Target, a bacterial DUF493 domain-containing protein: MSPSGKEETPLEFPLECHFRIIAEDLQNMHFVIETVLMELGVHDPLEQSNTSAKGKYISFSVSTSVESLDKLNKIDKELRLIQGVKMVL

Starting binder, a 68-residue minibinder: DPEEEKLLILIRANGLGNLSPEAQKKFEEKEQSFLNEVDKSSEDISELFASFKIEMMRFIFENSLLFQ

In silico complex, binder last:
């Protein structure tokens, strides 16, 4: 075991995580993103936040408890794969 | 970039949910301004979104109460 890593605090799960998403306002994007989240077991509400002046882009946010780093990474990956999603923070 | 991925995990866990009301307002204003800018652009939008992501990660890291 390498002693130089022992003070690095690992994330303790379950962990409350927050995601911010910018997407094109394609047909029913709120529903599409929410459906992907539900398939991942994320049932927390998806909130719409900002909309661009001409309406081409919308930001969304969701906060959820994740059981592992693998789950956190899967949520990030699946969100980024949605057609029209431009950024996941 | 492994360092960016580690930072992003920390931002999602400790950063975004721990902004003061003032920092949250600035976050929303920066995002709104960016959205309006890309709304007007016909240029390479992917690069703009990538740059904005890094800017906002830096903003959150600098302004989260848990990273202070």
């Amino acid at each position: 075991m390498s002693p130089s890593g022992k003070e690095e605090t690992p994330l303790e799960f379950p962990l409350e995580c927050h995601f911010r998403i910018i997407a094109e306002d394609l047909q029913n994007m709120h529903f599409v993103i929410e459906t992907v989240l539900m398939e991942l077991g994320v049932h927390d509400p998806l909130e719409q936040s900002n909309t661009s002046a001409k309406g081409k882009y919308i930001s969304f946010s969701v906060s959820t408890s994740v059981e592992s780093l693998d789950k956190l990474n899967k949520i990030d990956k699946e969100l980024r794969l949605i057609q029209g999603v431009k950024m996941v923070l | 970039d492994p360092e960016e991925e580690k930072l992003l995990i920390l931002i999602r866990a400790n950063g975004l949910g721990n902004l003061s009301p003032e920092a949250q307002k600035k976050f929303e204003e920066k995002e709104q301004s960016f959205l309006n800018e890309v709304d007007k652009s016909s240029e390479d939008i992917s690069e703009l979104f990538a740059s904005f992501k890094i800017e906002m990660m830096r903003f959150i890291f600098e302004n989260s109460l848990l990273f202070q």

The site spans target strands bearing His18, Arg20, Ile22, Asn50 and Lys86 to Leu89, a helical face from Leu69 to Arg80, and a loop from Thr51 to Lys56. The binder's first helix lies against the helical face and nearby strands, its second runs across the strands to the loop, and its third covers the area around target Met87. All structures and binding outcomes here come from computation, not measurement. Each design is compared with its parent, the best sequence up to that point.

Carrying E31W+F34L+F49Q, the binder is predicted to be far weaker than the parent. Binder Trp31 packs against the strands but gives up the glutamate's salt bridge to target Arg20 and hydrogen bond to Asn50. Binder Leu34 still reaches target Ile22, whereas Gln49 trades the phenylalanine's contacts with target Ile22, Tyr57 and Lys86 for Met87. Lost charge pairing and lost aromatic packing may both contribute.

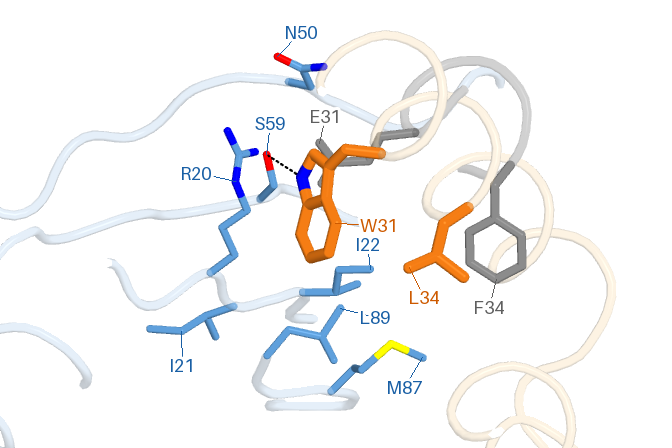
E31W and F34L near target Arg20, Ile22, Asn50 and Met87, with old side chains gray, new ones orange and target residues blue. Throughout, dashed lines are the polar contacts of just the one model drawn; the text counts only contacts that most of the models share.

Against the target, L16Q+D39N is computed to perform worse than the parent. Binder Gln16 keeps the contact with target His18. In the second helix, Asn39 still bonds to target Ser52, but its backbone partners shift from Ala53, Lys54 and Gly55 to Lys56. A neutral amide may suit this lysine-bearing loop less than a carboxylate does.

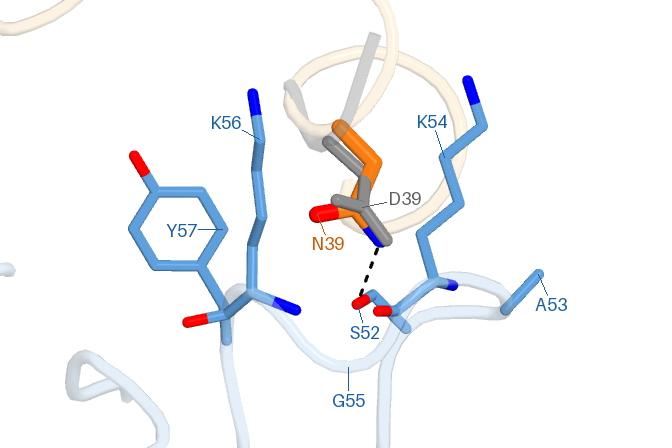
D39N beside target Ser52 to Tyr57.

According to the prediction, Q24D+D39Y binds the target worse than the parent. Binder position 24 loses only a marginal contact with target Arg20. Binder Tyr39 lies against target Lys54 and Lys56 and bonds to Lys54, but the hydrogen bonds to Ser52 and the loop backbone disappear, which is the likelier cost.

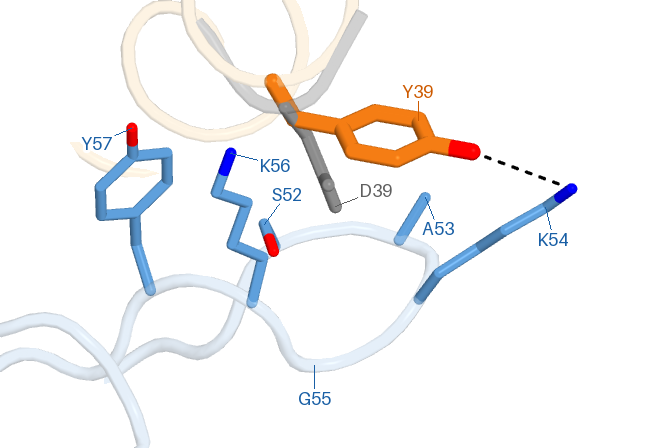
D39Y with target Ser52, Lys54 and Lys56.

Next is K6I+R12K, which leaves predicted binding about unchanged. Binder Ile6 drops a salt bridge to target Glu8. Binder Lys12 only grazes target His18 and Leu89, where arginine packed against both and paired with Asp76. These first-helix contacts apparently bring little net benefit, and the parent stays.

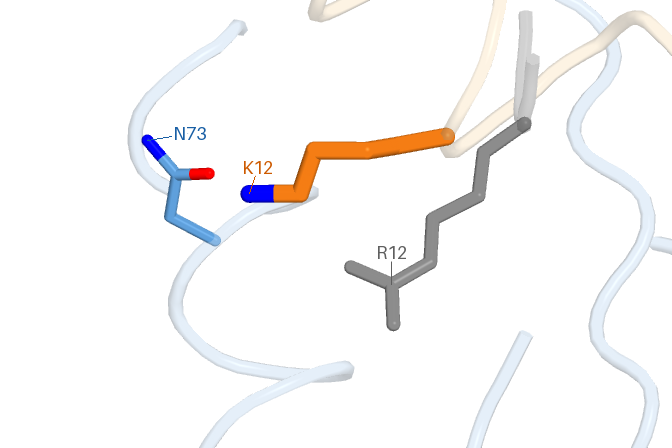
R12K near target Asn73, with the old binder overlaid on the new pose.

With G17S+E28S+D39Y, modelled binding is diminished. Binder Ser17 makes no lasting contact, and Ser28 keeps hydrogen bonds to target Asn50 but lacks the salt bridge to Arg20. Binder Tyr39 again forfeits the hydrogen bonds to the target loop, suggesting a cause shared with the earlier tyrosine design.

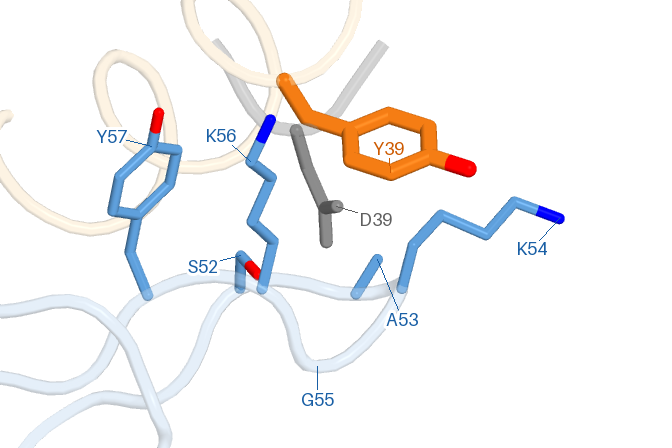
D39Y against the target segment from Ser52 to Tyr57.

Carrying L8D+R12A+E28N, the binder is expected to bind about as well as the parent, which is retained. Binder Asp8 loses the leucine's contact with target Leu89, and Ala12 loses all the arginine's contacts. Binder Asn28 meets target Arg20 with a hydrogen bond in place of a salt bridge. Binder Arg12 again looks dispensable, although new packing elsewhere on the first helix may compensate.

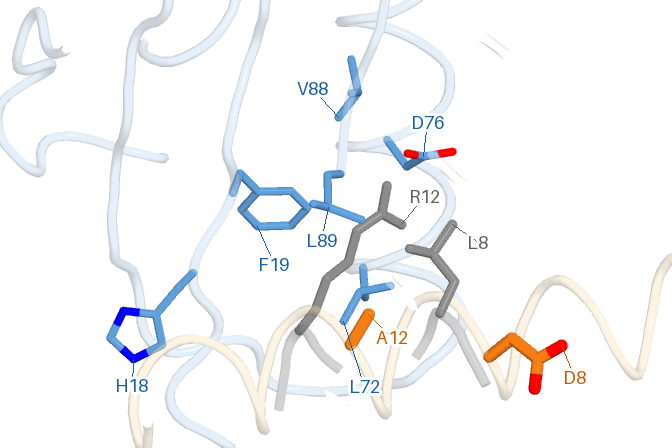
R12A and L8D near target His18, Asp76 and Leu89.

Against the target, F49V+M57W performs worse than the parent in the prediction. Binder Val49 touches target Lys86 and Met87 but no longer reaches Ile22 or Tyr57. Binder Trp57, despite its size, loses the methionine's contact with target Leu89. Either replacement could loosen the third helix's nonpolar packing.

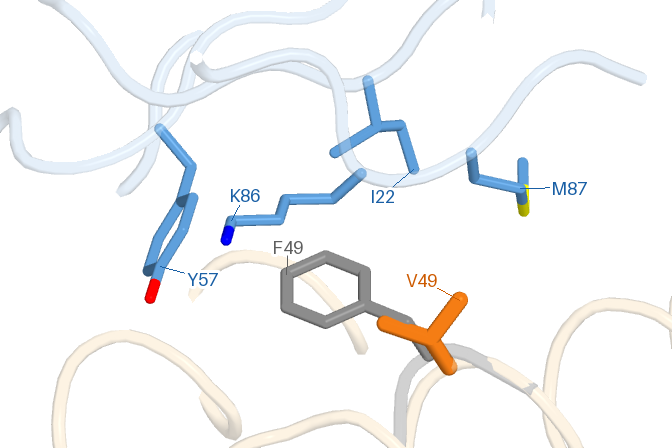
F49V among target Ile22, Tyr57, Lys86 and Met87.

According to the prediction, R12Q+D39E+I45V binds better than the parent, and it becomes the new parent. Binder Gln12 keeps the backbone bond to target His18 and hydrogen bonds to Asp76 and the Leu89 backbone. Binder Glu39, a methylene longer than aspartate, still bonds to target Ser52 and the loop backbone and now also packs against Tyr57. Binder Val45 remains peripheral. A better polar fit at 12 or 39 is plausible, but neither is isolated.

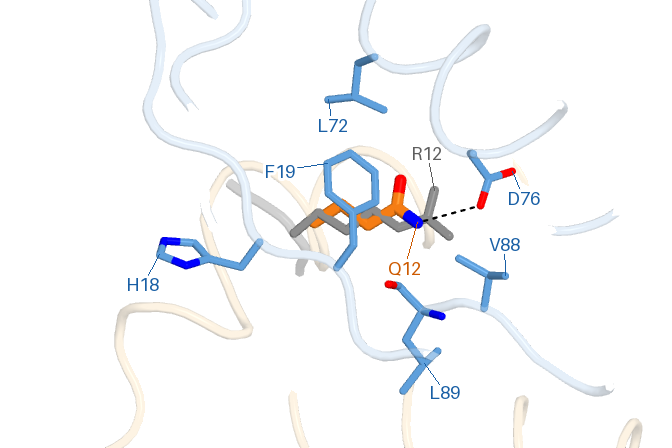
R12Q with target His18, Phe19, Asp76 and Leu89.

Next, Q12R+E39D hurts predicted binding. Both binder residues resume their starting contacts, so the salt bridge to target Asp76 returns and position 39 loses target Tyr57. Because binder Val45 is still present, I45V alone does not account for the preceding gain, which appears to need Gln12, Glu39 or both.

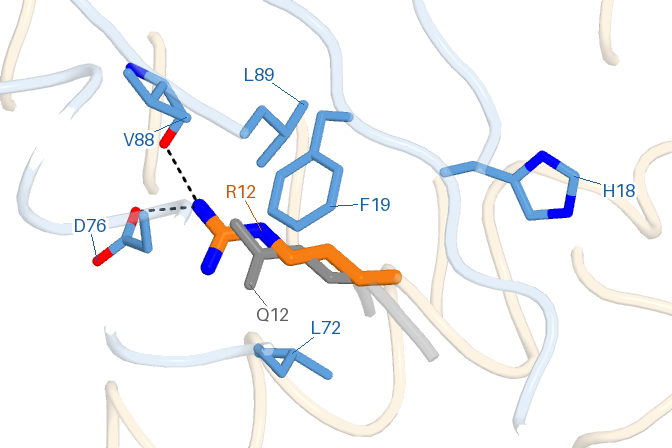
Q12R with target His18, Asp76 and Val88.

With N36G+E39D, computed binding is diminished. Binder Gly36 loses the asparagine's hydrogen bond to the backbone of target Ala53, and glycine may also destabilize the helix. Binder Asp39 holds the loop but falls short of target Tyr57. Both changes plausibly weaken the grip on this region.

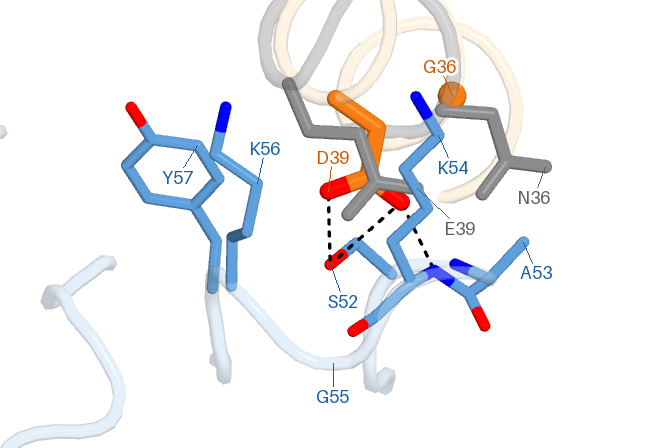
E39D and N36G beside target Ser52, Ala53 and Tyr57.

Carrying E39D+K53E, the binder is predicted to be weaker than the parent. Binder Glu53 turns a like-charge approach to target Arg80 into a salt bridge, but gives up packing against Leu89 and a bond to the Val88 backbone. Binder Asp39 again misses target Tyr57. The new charge pair seems insufficient to offset these losses.

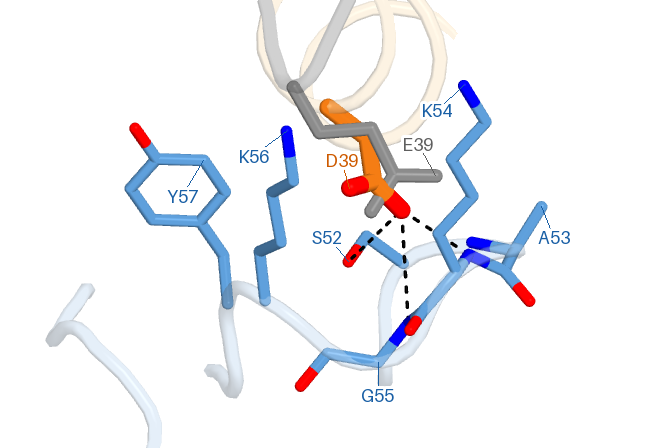
E39D with target Ser52 to Tyr57.

Against the target, E28Q+E39M is modelled to perform worse than the parent. Binder Gln28 exchanges the salt bridge to target Arg20 for a hydrogen bond, as asparagine did earlier without evident cost. Binder Met39 rests on the target loop without hydrogen bonding to it, suggesting that length alone cannot substitute for the carboxylate.

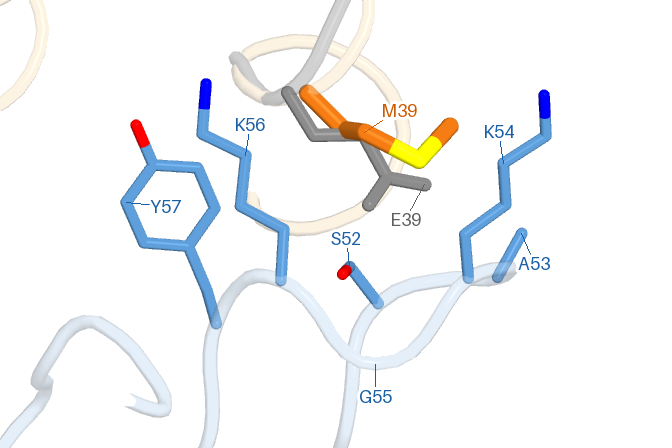
E39M near target Ser52, Lys54 and Lys56.

According to the prediction, N14A+L66F binds better than the parent, and both replacements are carried forward. They sit in binder loops, and neither new side chain touches the target consistently, while the former Asn14 only brushed target Leu11. Elsewhere, binder Leu10 gains packing with target Leu11, and binder Gln12 with target Leu72 and Asp76. The effect may be indirect, as contacts at the replaced positions do not explain it.

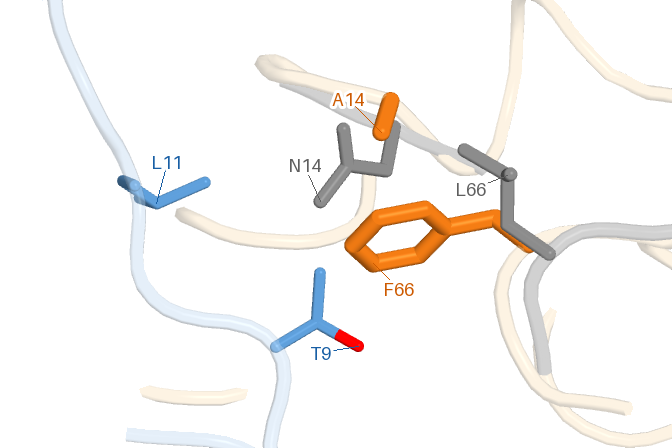
L66F and N14A with target Thr9 and Leu11.

The next design, E31D+E39A, hurts predicted binding. Binder Asp31 preserves the polar bonds to target Arg20, Asn50 and Ser59 but loses packing against Ile22. Binder Ala39 retains only a contact with target Lys56. Losing the loop hydrogen bonds is a likely cause, though binder Gln12 also loses its backbone bond to target His18.

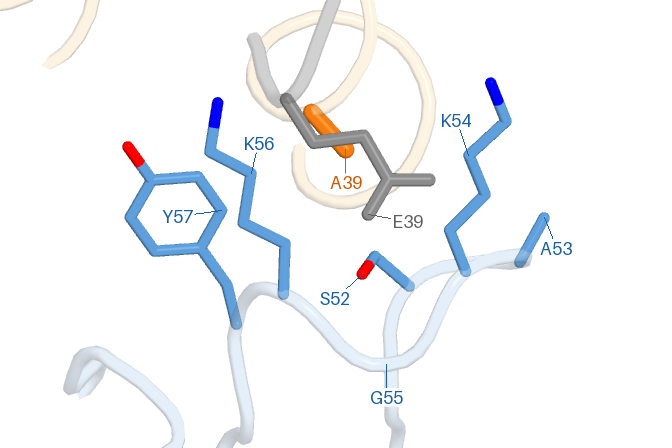
E39A beside target Ser52 to Tyr57.

With I9T+F61L, modelled binding is roughly preserved, and the parent stays. Binder Thr9 only skims the target helix where isoleucine packed against Leu69, and binder position 61 has no stable contact with either side chain. That packing appears to contribute little.

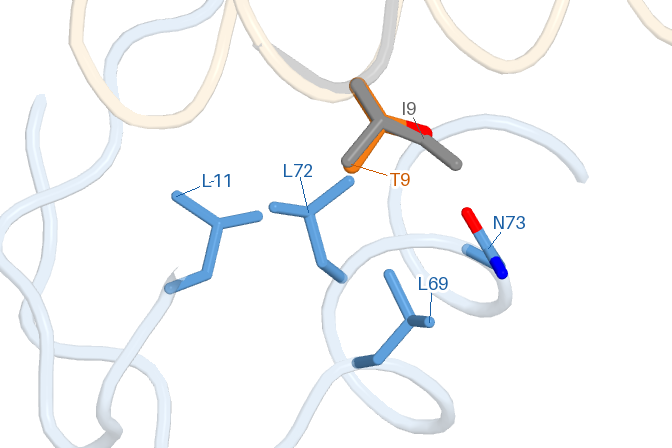
I9T near target Leu11, Leu69, Leu72 and Asn73.

Carrying L10A+Q12R+K26E, the binder is expected to be weaker than the parent. Binder Ala10 loses target Leu11, while binder position 26 stays off the interface. Binder Arg12 regains the salt bridge to target Asp76 but lacks the glutamine's contact with Leu72 and bond to the Leu89 backbone. This fits a preference for glutamine, although L10A could also be responsible.

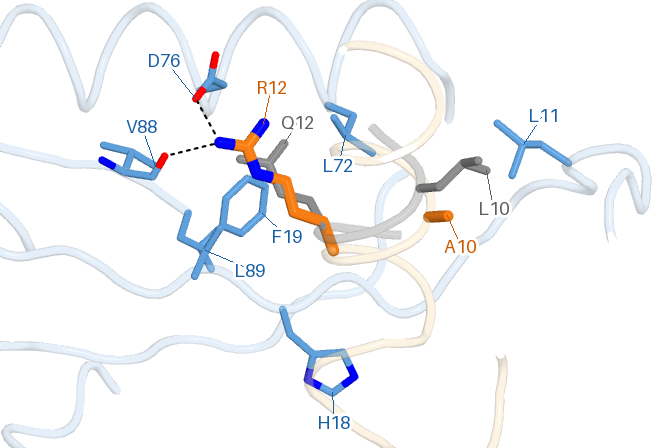
Q12R and L10A with target Leu11, Leu72, Asp76 and Leu89.

The best design overall carries R12Q+N14A+D39E+I45V+L66F and is predicted to bind far better than the start, with a confidently modelled interface.

Its sequence is: DPEEEKLLILIQAAGLGNLSPEAQKKFEEKEQSFLNEVEKSSEDVSELFASFKIEMMRFIFENSLFFQ

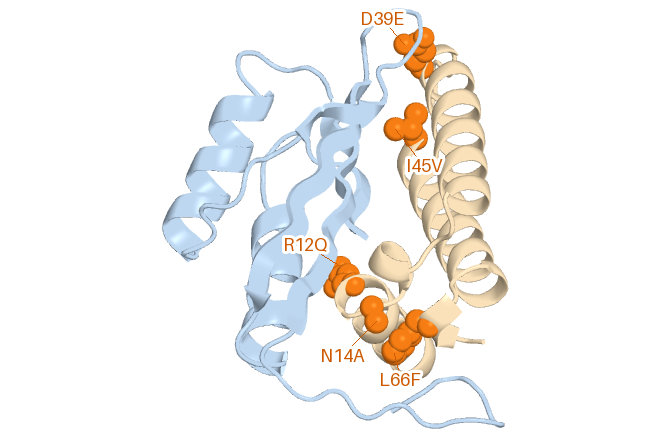
The whole final complex, with the target pale blue, the binder pale orange and side chains that differ from the start as orange spheres.

The predictions favor a binder that meets the target's Ser52 to Lys56 loop with a carboxylate at position 39, preferably glutamate, supported by binder Asn36. Every design placing asparagine, tyrosine, methionine or alanine at 39 fares worse, though always alongside other replacements. Over the strands, they favor binder Glu31 pairing with target Arg20, and nonpolar side chains such as binder Phe49 and Met57 covering target Ile22, Tyr57 and Leu89. Binder Leu35 and Phe52 share this patch but are untested.

The first helix appears more tolerant, with neutral, hydrogen-bonding Gln12 the apparent preference, and the binder loop pair Ala14 and Phe66 is favored for unclear reasons. The predictions argue against stripping hydrogen bonds from the target loop, against shrinking binder Phe49 or making it polar, and against trading packing and backbone hydrogen bonds for an extra salt bridge.